Interviewer: The target is a nuclear transport factor 2 family protein from Actinomycetes, possibly a single domain of it: MTSWRDTTSALAQNDMDGLLNAVLPFAEESLGKHGEFYPFGAAVSADGQTSFLGGDPALGENPNSDAVLGTLYEGVRSEAAGLRAAAFVADVRAGGSDAVRVELEHAEGVSLVVLLPYTRSRFKRTLEFGQMSVSAADLKVWTKGVKDS

The starting design is a 73-residue minibinder: MEEKKWKFVRIKVDDDEEAVAVIPADVNVEEIEPRVDPSGRQYLWLRLDDGRELRMYLSPEMYDALVERLRRQ

The two are predicted to dock like this:
């Protein structure tokens, strides 16, 4: 299998592309303006409407990014019957470099991880993005198939 | 019994756009208010009926749309 697009419906491809295009600008803006962002997400409803998903540190707590991501995963899982695709976005380190990680999953059984490496110039205080990579990932939301008896 | 811990609360931002807050399944939102933190980040503040508070950070575009929508109501 050479590309996920070769075995994926046009609907799923459009949903995944749409989610990626919806979430990256916010991550890029947040990194540019504030140098950071808390994990967040987006979802496509069964009828095709895209929603922005906000995870949160509760007042009086100091949640880390893993806790925020966990909340988003659990929230989407609990609502999965009414959704058909989801994205989860985090600021990570991968291979010794900072990167924006976008996890994309579709109800048709497609799961991808997109990494967009970035660096900051120490002299110009500018944000530079590297080459985006896409790889297959394990399902984490739409894992339920009727299999056991 | 299910192990559901979280649920969606849908907040209409614009005619075609929703922001969704993920909150504990056993509480309800009591109050919603747009706010800005000390660093200038715009967020939706939510107070839950068990006394907890949540922040949902929004893009400037979503925040402005939400504020305008709330003003019309």
């Amino acid at each position: 299998m050479t590309s996920w697009r070769d075995t994926t419906s046009a609907l799923a491809q459009n949903d995944m592309d749409g989610l990626l295009n919806a979430v990256l600008p916010f991550a890029e803006e947040s990194l540019g303006k504030h140098g950071e962002f808390y994990p967040f997400g987006a979802a496509v409803s069964a009828d095709g409407q895209t929603s922005f998903l906000g995870g949160d540190p509760a007042l009086g707590e100091n949640p880390n990014s893993d806790a925020v991501l966990g909340t988003l995963y659990e929230g989407v899982r609990s609502e999965a019957a009414g959704l058909r695709a989801a994205a989860f976005v985090a600021d990570v380190r991968a291979g010794g470099s900072d990167a924006v990680r976008v996890e994309l999953e579709h109800a048709e059984g497609v799961s991808l991880v997109v990494l967009l490496p970035y660096t900051r110039s120490r002299f110009k205080r500018t944000l530079e993005f590297g080459q985006m990579s896409v790889s297959a990932a394990d399902l984490k939301v739409w894992t339920k198939g009727v299999k056991d008896s | 019994m299910e192990e559901k811990k979280w649920k969606f609360v849908r907040i209409k931002v614009d005619d075609d756009e929703e922001a969704v807050a993920v909150i504990p399944a056993d509480v309800n939102v009591e109050e919603i208010e747009p706010r800005v933190d000390p660093s200038g980040r715009q967020y939706l503040w939510l107070r839950l009926d068990d006394g907890r508070e949540l922040r949902m950070y929004l893009s400037p575009e979503m925040y402005d749309a939400l504020v305008e929508r709330l003003r019309r109501q």

Where do they meet?

Designer: The binder's second strand pairs with a target strand at Phe52 and Gly54. Its first strand lies against the target helix carrying Thr71, Gly75 and Glu79, while later binder segments reach the target's Phe26, His34 and Glu36. All structures and binding outcomes here are computed predictions, not laboratory measurements.

Interviewer: The first variant changes the binder with Asp16Glu, in a loop, and Ala21Tyr, in the second strand. What happens?

Designer: The pair is predicted to be deleterious. Originally Asp16 grazes target Gln49 and Ala21 grazes target Gly54; afterward the binder cannot be placed reliably. Tyrosine may be too bulky beside the paired strands, but either replacement could be responsible.

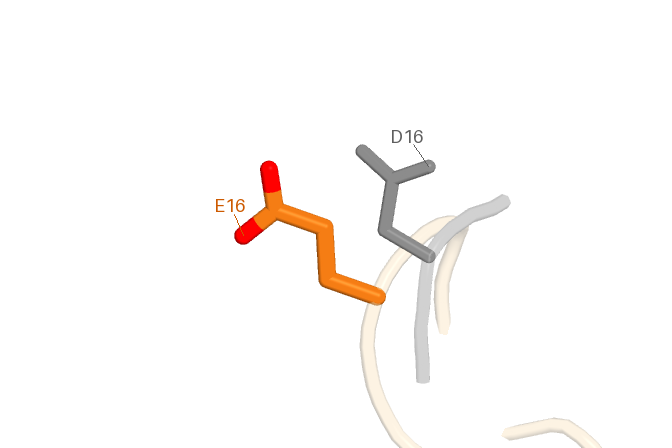
Asp16Glu, with no target residue near enough to draw; in close-ups the old side chain is gray, the new one orange and target residues blue. The close-ups each come from a single predicted structure, whose polar contacts are dashed; only those that persist from model to model count as bonds in the text.

Interviewer: What about Trp6Tyr in the first strand, with Val22Ile in the second?

Designer: Computed binding goes up, and this variant becomes the current lead. Tyr6 rests against target Thr71 and Glu74, just as tryptophan does. Val22 reaches only Thr71, whereas isoleucine, one carbon larger, also meets Leu72 and Gly75. Fuller nonpolar contact with that helix is a plausible explanation, though the two replacements are not tested separately.

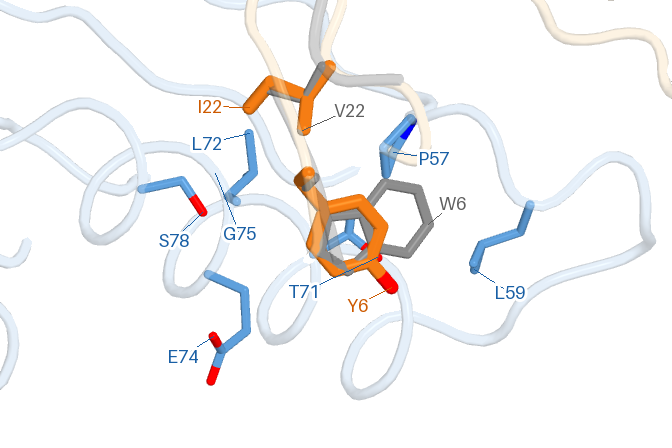
Trp6Tyr and Val22Ile, with target residues including Thr71, Leu72, Glu74 and Gly75.

Interviewer: How does Met62Gln, in the binder's helix, compare?

Designer: It scores below the current lead. Methionine lies against target Phe52, while glutamine only brushes that ring and Phe26. Elsewhere, a backbone hydrogen bond between binder Phe8 and target Glu79 disappears. The side chains are similar in length, so the likely problem is a polar amide on a surface that suits a greasy partner.

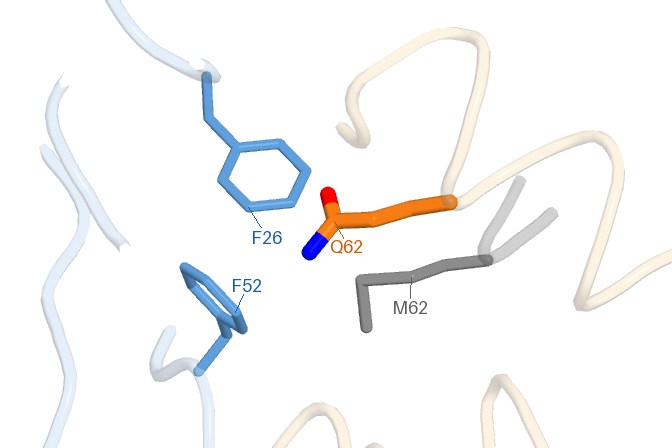
Met62Gln, with target Phe26 and Phe52.

Interviewer: And Ala19Gly in the second strand, plus Arg55Lys in the fifth?

Designer: That combination is computed to be unfavorable. Position 19 stays in marginal contact with target Phe52. Lys55 skims target Asp56, as arginine does, and now target Glu61 too. These contacts explain little. Glycine generally makes a strand more flexible, which might weaken the pairing with the target.

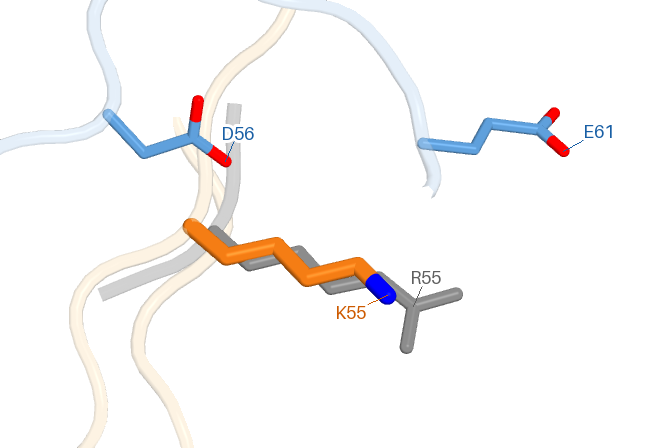
Arg55Lys, with target Asp56 and Glu61.

Interviewer: What does Arg41Glu do in the fourth strand?

Designer: Computed binding goes down. Arginine sits against target His34 and Glu36, forming a salt bridge with the latter. Glutamate stays against His34 and hydrogen-bonds to it, but loses Glu36 altogether. The new bond apparently cannot make up for exchanging an attractive charge for a repulsive one.

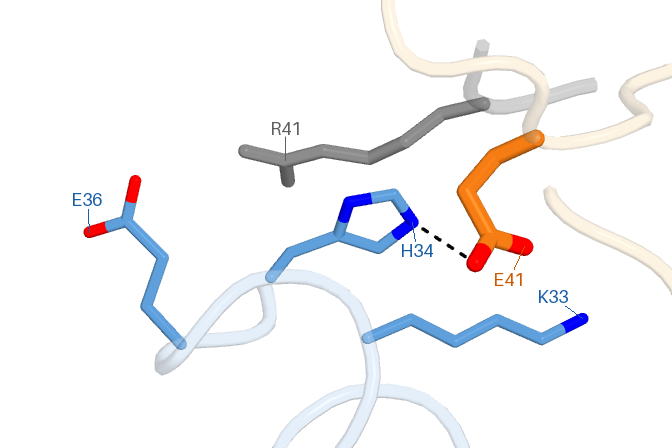
Arg41Glu, with target Lys33, His34 and Glu36.

Interviewer: Take Ile23Lys, in the second strand, with Ser39His, in a loop.

Designer: They are predicted to be strongly deleterious. In the current lead, Ile23 has no consistent partner on the target, and Ser39 only brushes target His34. The variant has no dependable binding arrangement, which such sparse contacts do not explain. Isoleucine might support the binder's own fold, where a charged lysine could be disruptive.

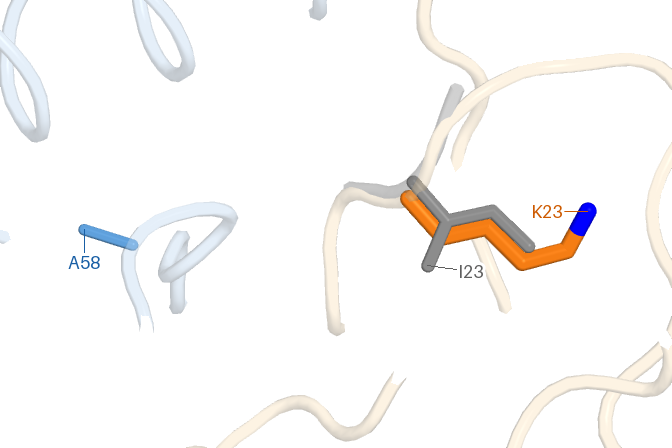
Ile23Lys, with target Ala58.

Interviewer: How does Phe8Trp fare in the first strand?

Designer: It is predicted to be beneficial and joins the current lead. Both rings nestle among target Leu53, Gly75, Val76, Glu79 and Leu83. Tryptophan hydrogen-bonds to the backbone of Gly75, while the earlier backbone bond with Glu79 is gone. Binder Arg10 also gains a salt bridge to target Glu79, and binder Glu18 gains backbone pairing with target Thr50. The larger ring probably fills this mostly nonpolar hollow better, and its NH offers a donor that phenylalanine's ring lacks.

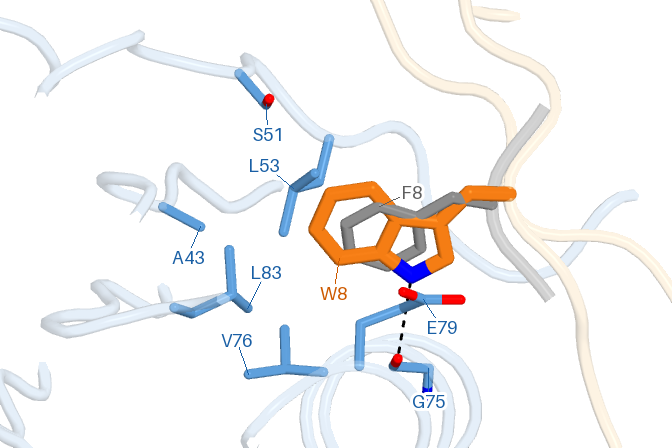
Phe8Trp, with target residues including Leu53, Gly75, Val76, Glu79 and Leu83.

Interviewer: What comes of pairing Asp16Glu with another loop replacement, Leu58Ser?

Designer: Computed binding falls sharply. Asp16 in the current lead has a backbone-to-backbone hydrogen bond with target Thr50, which dwindles to a light touch with glutamate. Position 58 only skims target Phe26, before and after. Binder Lys4 trades its salt bridge with target Glu79 for a hydrogen bond to the backbone of Ser78. Shorter strand pairing may contribute, as may the loss of leucine's bulk within the binder.

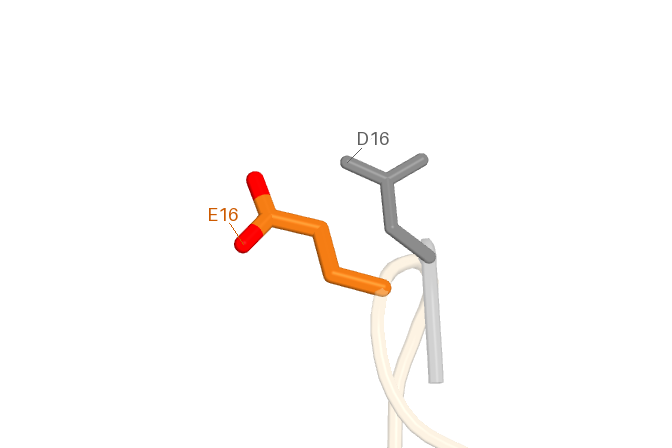
Asp16Glu, with no target residue close enough to show.

Interviewer: And Lys12His in the first strand, with Arg52Trp in the fifth?

Designer: This variant scores far below the current lead. Lys12 starts at the fringe of target Gln49, and Arg52 lies against target Leu59. After the replacements, the binder's position is uncertain. Both remove a long, flexible, positive side chain near an acidic target, which might matter, but their effects cannot be separated.

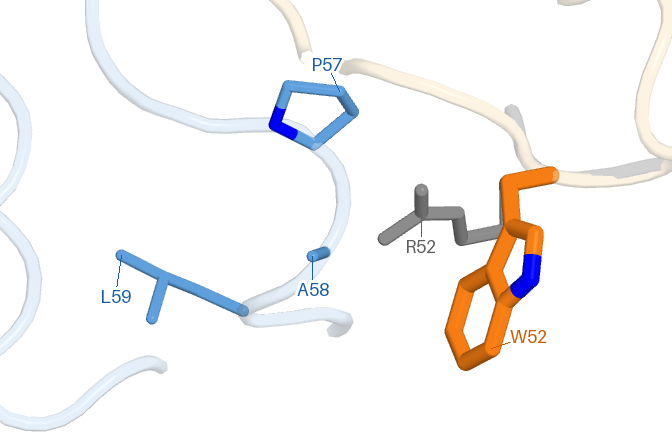
Arg52Trp, with target Pro57, Ala58 and Leu59.

Interviewer: What about the second-strand neighbors Ile23Gln and Pro24Glu?

Designer: Together they are computed to be very unfavorable. Neither original residue keeps regular contact with the target, yet the variant finds no reliable placement. I suspect an indirect effect: a nonpolar isoleucine and a rigid proline may hold this end of the strand in shape.

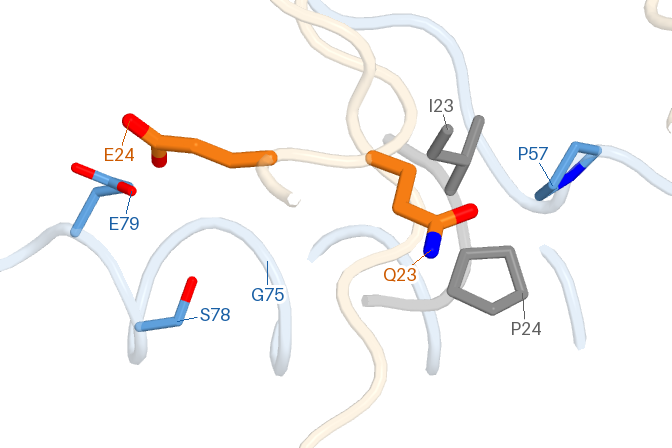
Ile23Gln and Pro24Glu laid onto the earlier design's pose, with target Pro57, Gly75, Ser78 and Glu79.

Interviewer: How about Asp16Trp together with Arg55Lys?

Designer: That is predicted to be neutral, so the current lead stays. Trp16 preserves the backbone bond to target Thr50, and neither residue at 55 engages the target consistently. A backbone bond needs no particular side chain, which may be why so large a change is tolerated. The result also suggests that glycine was the costlier half of the earlier Ala19Gly and Arg55Lys pair, although the lead has changed since.

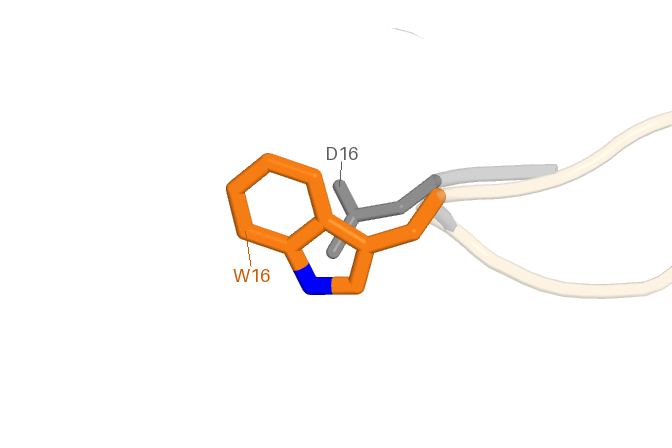
Asp16Trp, with no target residue within drawing range.

Interviewer: What if the replacements are Asp16Gly and Pro24Ala?

Designer: The variant scores below the current lead. Gly16 keeps the backbone bond to target Thr50, and Ala24 now brushes target Asp56. Binder Ile22 gains backbone pairing with Asp56, while binder Arg52 leaves target Leu59 for Ala58 and a salt bridge to Asp56. Those gains do not explain a decline. Both replacements free up the backbone, so added flexibility could outweigh them.

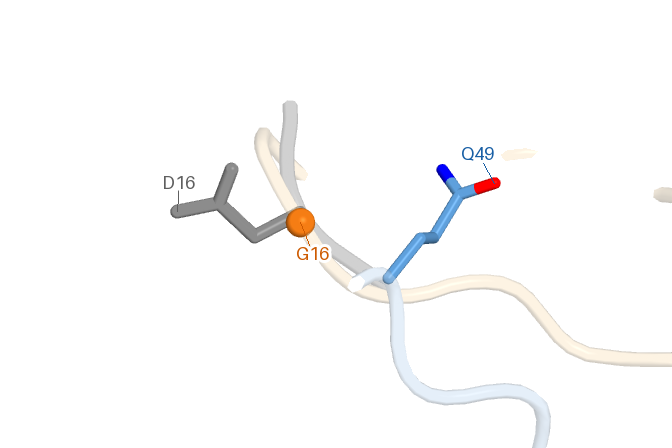
Asp16Gly, with target Gln49.

Interviewer: Back in the binder's helix, what does Met62Ser do?

Designer: It is predicted to be deleterious. Serine loses methionine's contact with target Phe52 and finds no lasting substitute. Binder Arg10 also loses its salt bridge to target Glu79, and binder Arg52 parts from target Leu59. Taken with the glutamine result, this suggests that position 62 needs both reach and nonpolar character.

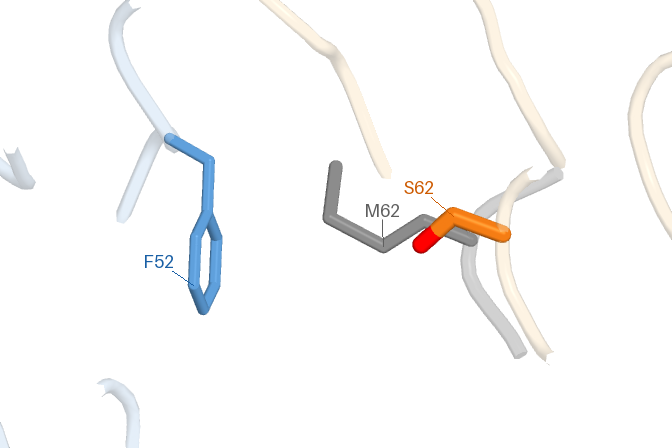
Met62Ser, with target Phe52.

Interviewer: And Ala19Leu in the second strand, with Leu54Phe in the fifth?

Designer: Computed binding goes up substantially, and both enter the current lead. Leu19, like alanine, only grazes target Phe52. At binder position 54, leucine touches target Asp56 and Pro57, whereas phenylalanine lies along Gly54, Gly55 and Asp56. Binder Met56 gains contact with target Phe52 and Leu53, and binder Glu61 no longer sits near the like charge of target Glu29. Glycines leave backbone exposed, which may suit a flat aromatic ring. Leu19 might also firm up the binder, so neither replacement can take sole credit.

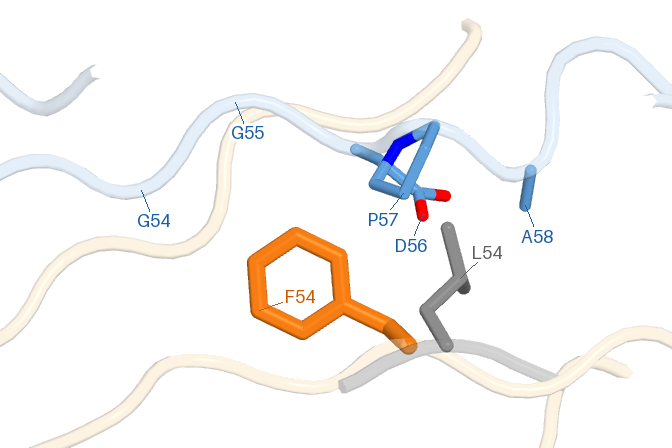
Leu54Phe, with target Gly54, Gly55, Asp56, Pro57 and Ala58.

Interviewer: How do Ile23His and Arg52Val perform together?

Designer: They are computed to be strongly unfavorable. In the current lead, Ile23 still lacks a regular target partner, and Arg52 just skims target Leu59. The variant yields no trustworthy complex, for reasons these contacts do not reveal. Both positions also feature in earlier variants with uncertain placement, so either could be responsible.

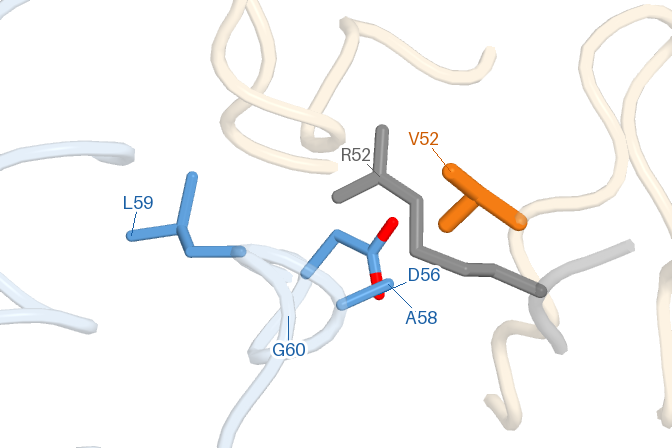
Arg52Val laid onto the earlier design's pose, with target Asp56, Ala58, Leu59 and Gly60.

Interviewer: And Asp16Ile with Ile23Tyr?

Designer: Computed binding drops steeply. Beforehand, Asp16 pairs through its backbone with target Thr50, and Ile23 stays clear of the interface; afterward the arrangement is too uncertain to read. Every variant that replaces Ile23 loses reliable placement, which suggests a structural role, though each carries a second replacement.

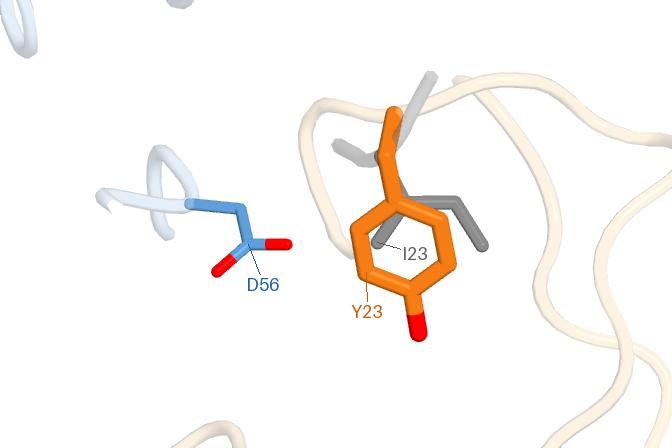
Ile23Tyr laid onto the earlier design's pose, with target Asp56.

Interviewer: Which design is best overall?

Designer: The one carrying Trp6Tyr, Phe8Trp, Ala19Leu, Val22Ile and Leu54Phe. It scores far above the start, and its interface is predicted with confidence. Its sequence is: MEEKKYKWVRIKVDDDEELVAIIPADVNVEEIEPRVDPSGRQYLWLRLDDGREFRMYLSPEMYDALVERLRRQ

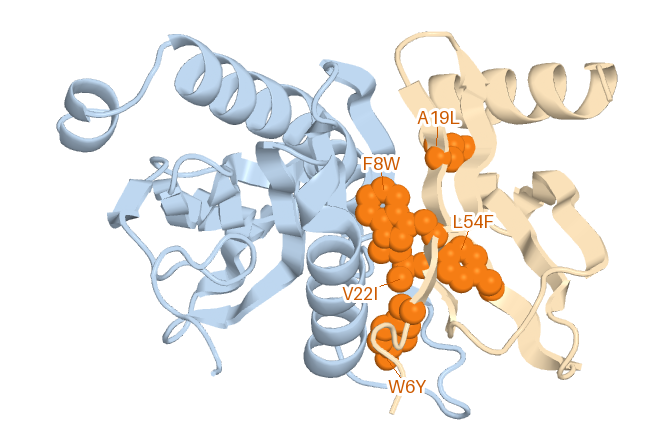
The whole final complex, with the target pale blue, the binder pale orange and side chains that differ from the start as orange spheres.

Interviewer: So what does this target want from a binder?

Designer: The predictions favor backbone pairing with the target stretch from Thr50 to Asp56, supplied by binder positions 16, 18, 20 and 22. Around that, they favor tryptophan at 8, in the hollow between target Leu53 and the Gly75 helix, and methionine at 62 against target Phe52. The best design also puts tyrosine at 6 and isoleucine at 22 against that helix, phenylalanine at 54 over the target's glycines, methionine at 56 beside Phe52, and leucine at 19, though the replacements among these are supported only in pairs. Positive side chains meet the acidic rim: binder Lys4 and Arg10 at target Glu79, and binder Arg41 at target Glu36.

The predictions disfavor a negative charge at 41 and polar residues at 62. With less certainty, they argue against making the pairing strand more flexible or replacing Ile23, Pro24 or Arg52, even where those residues make little contact with the target.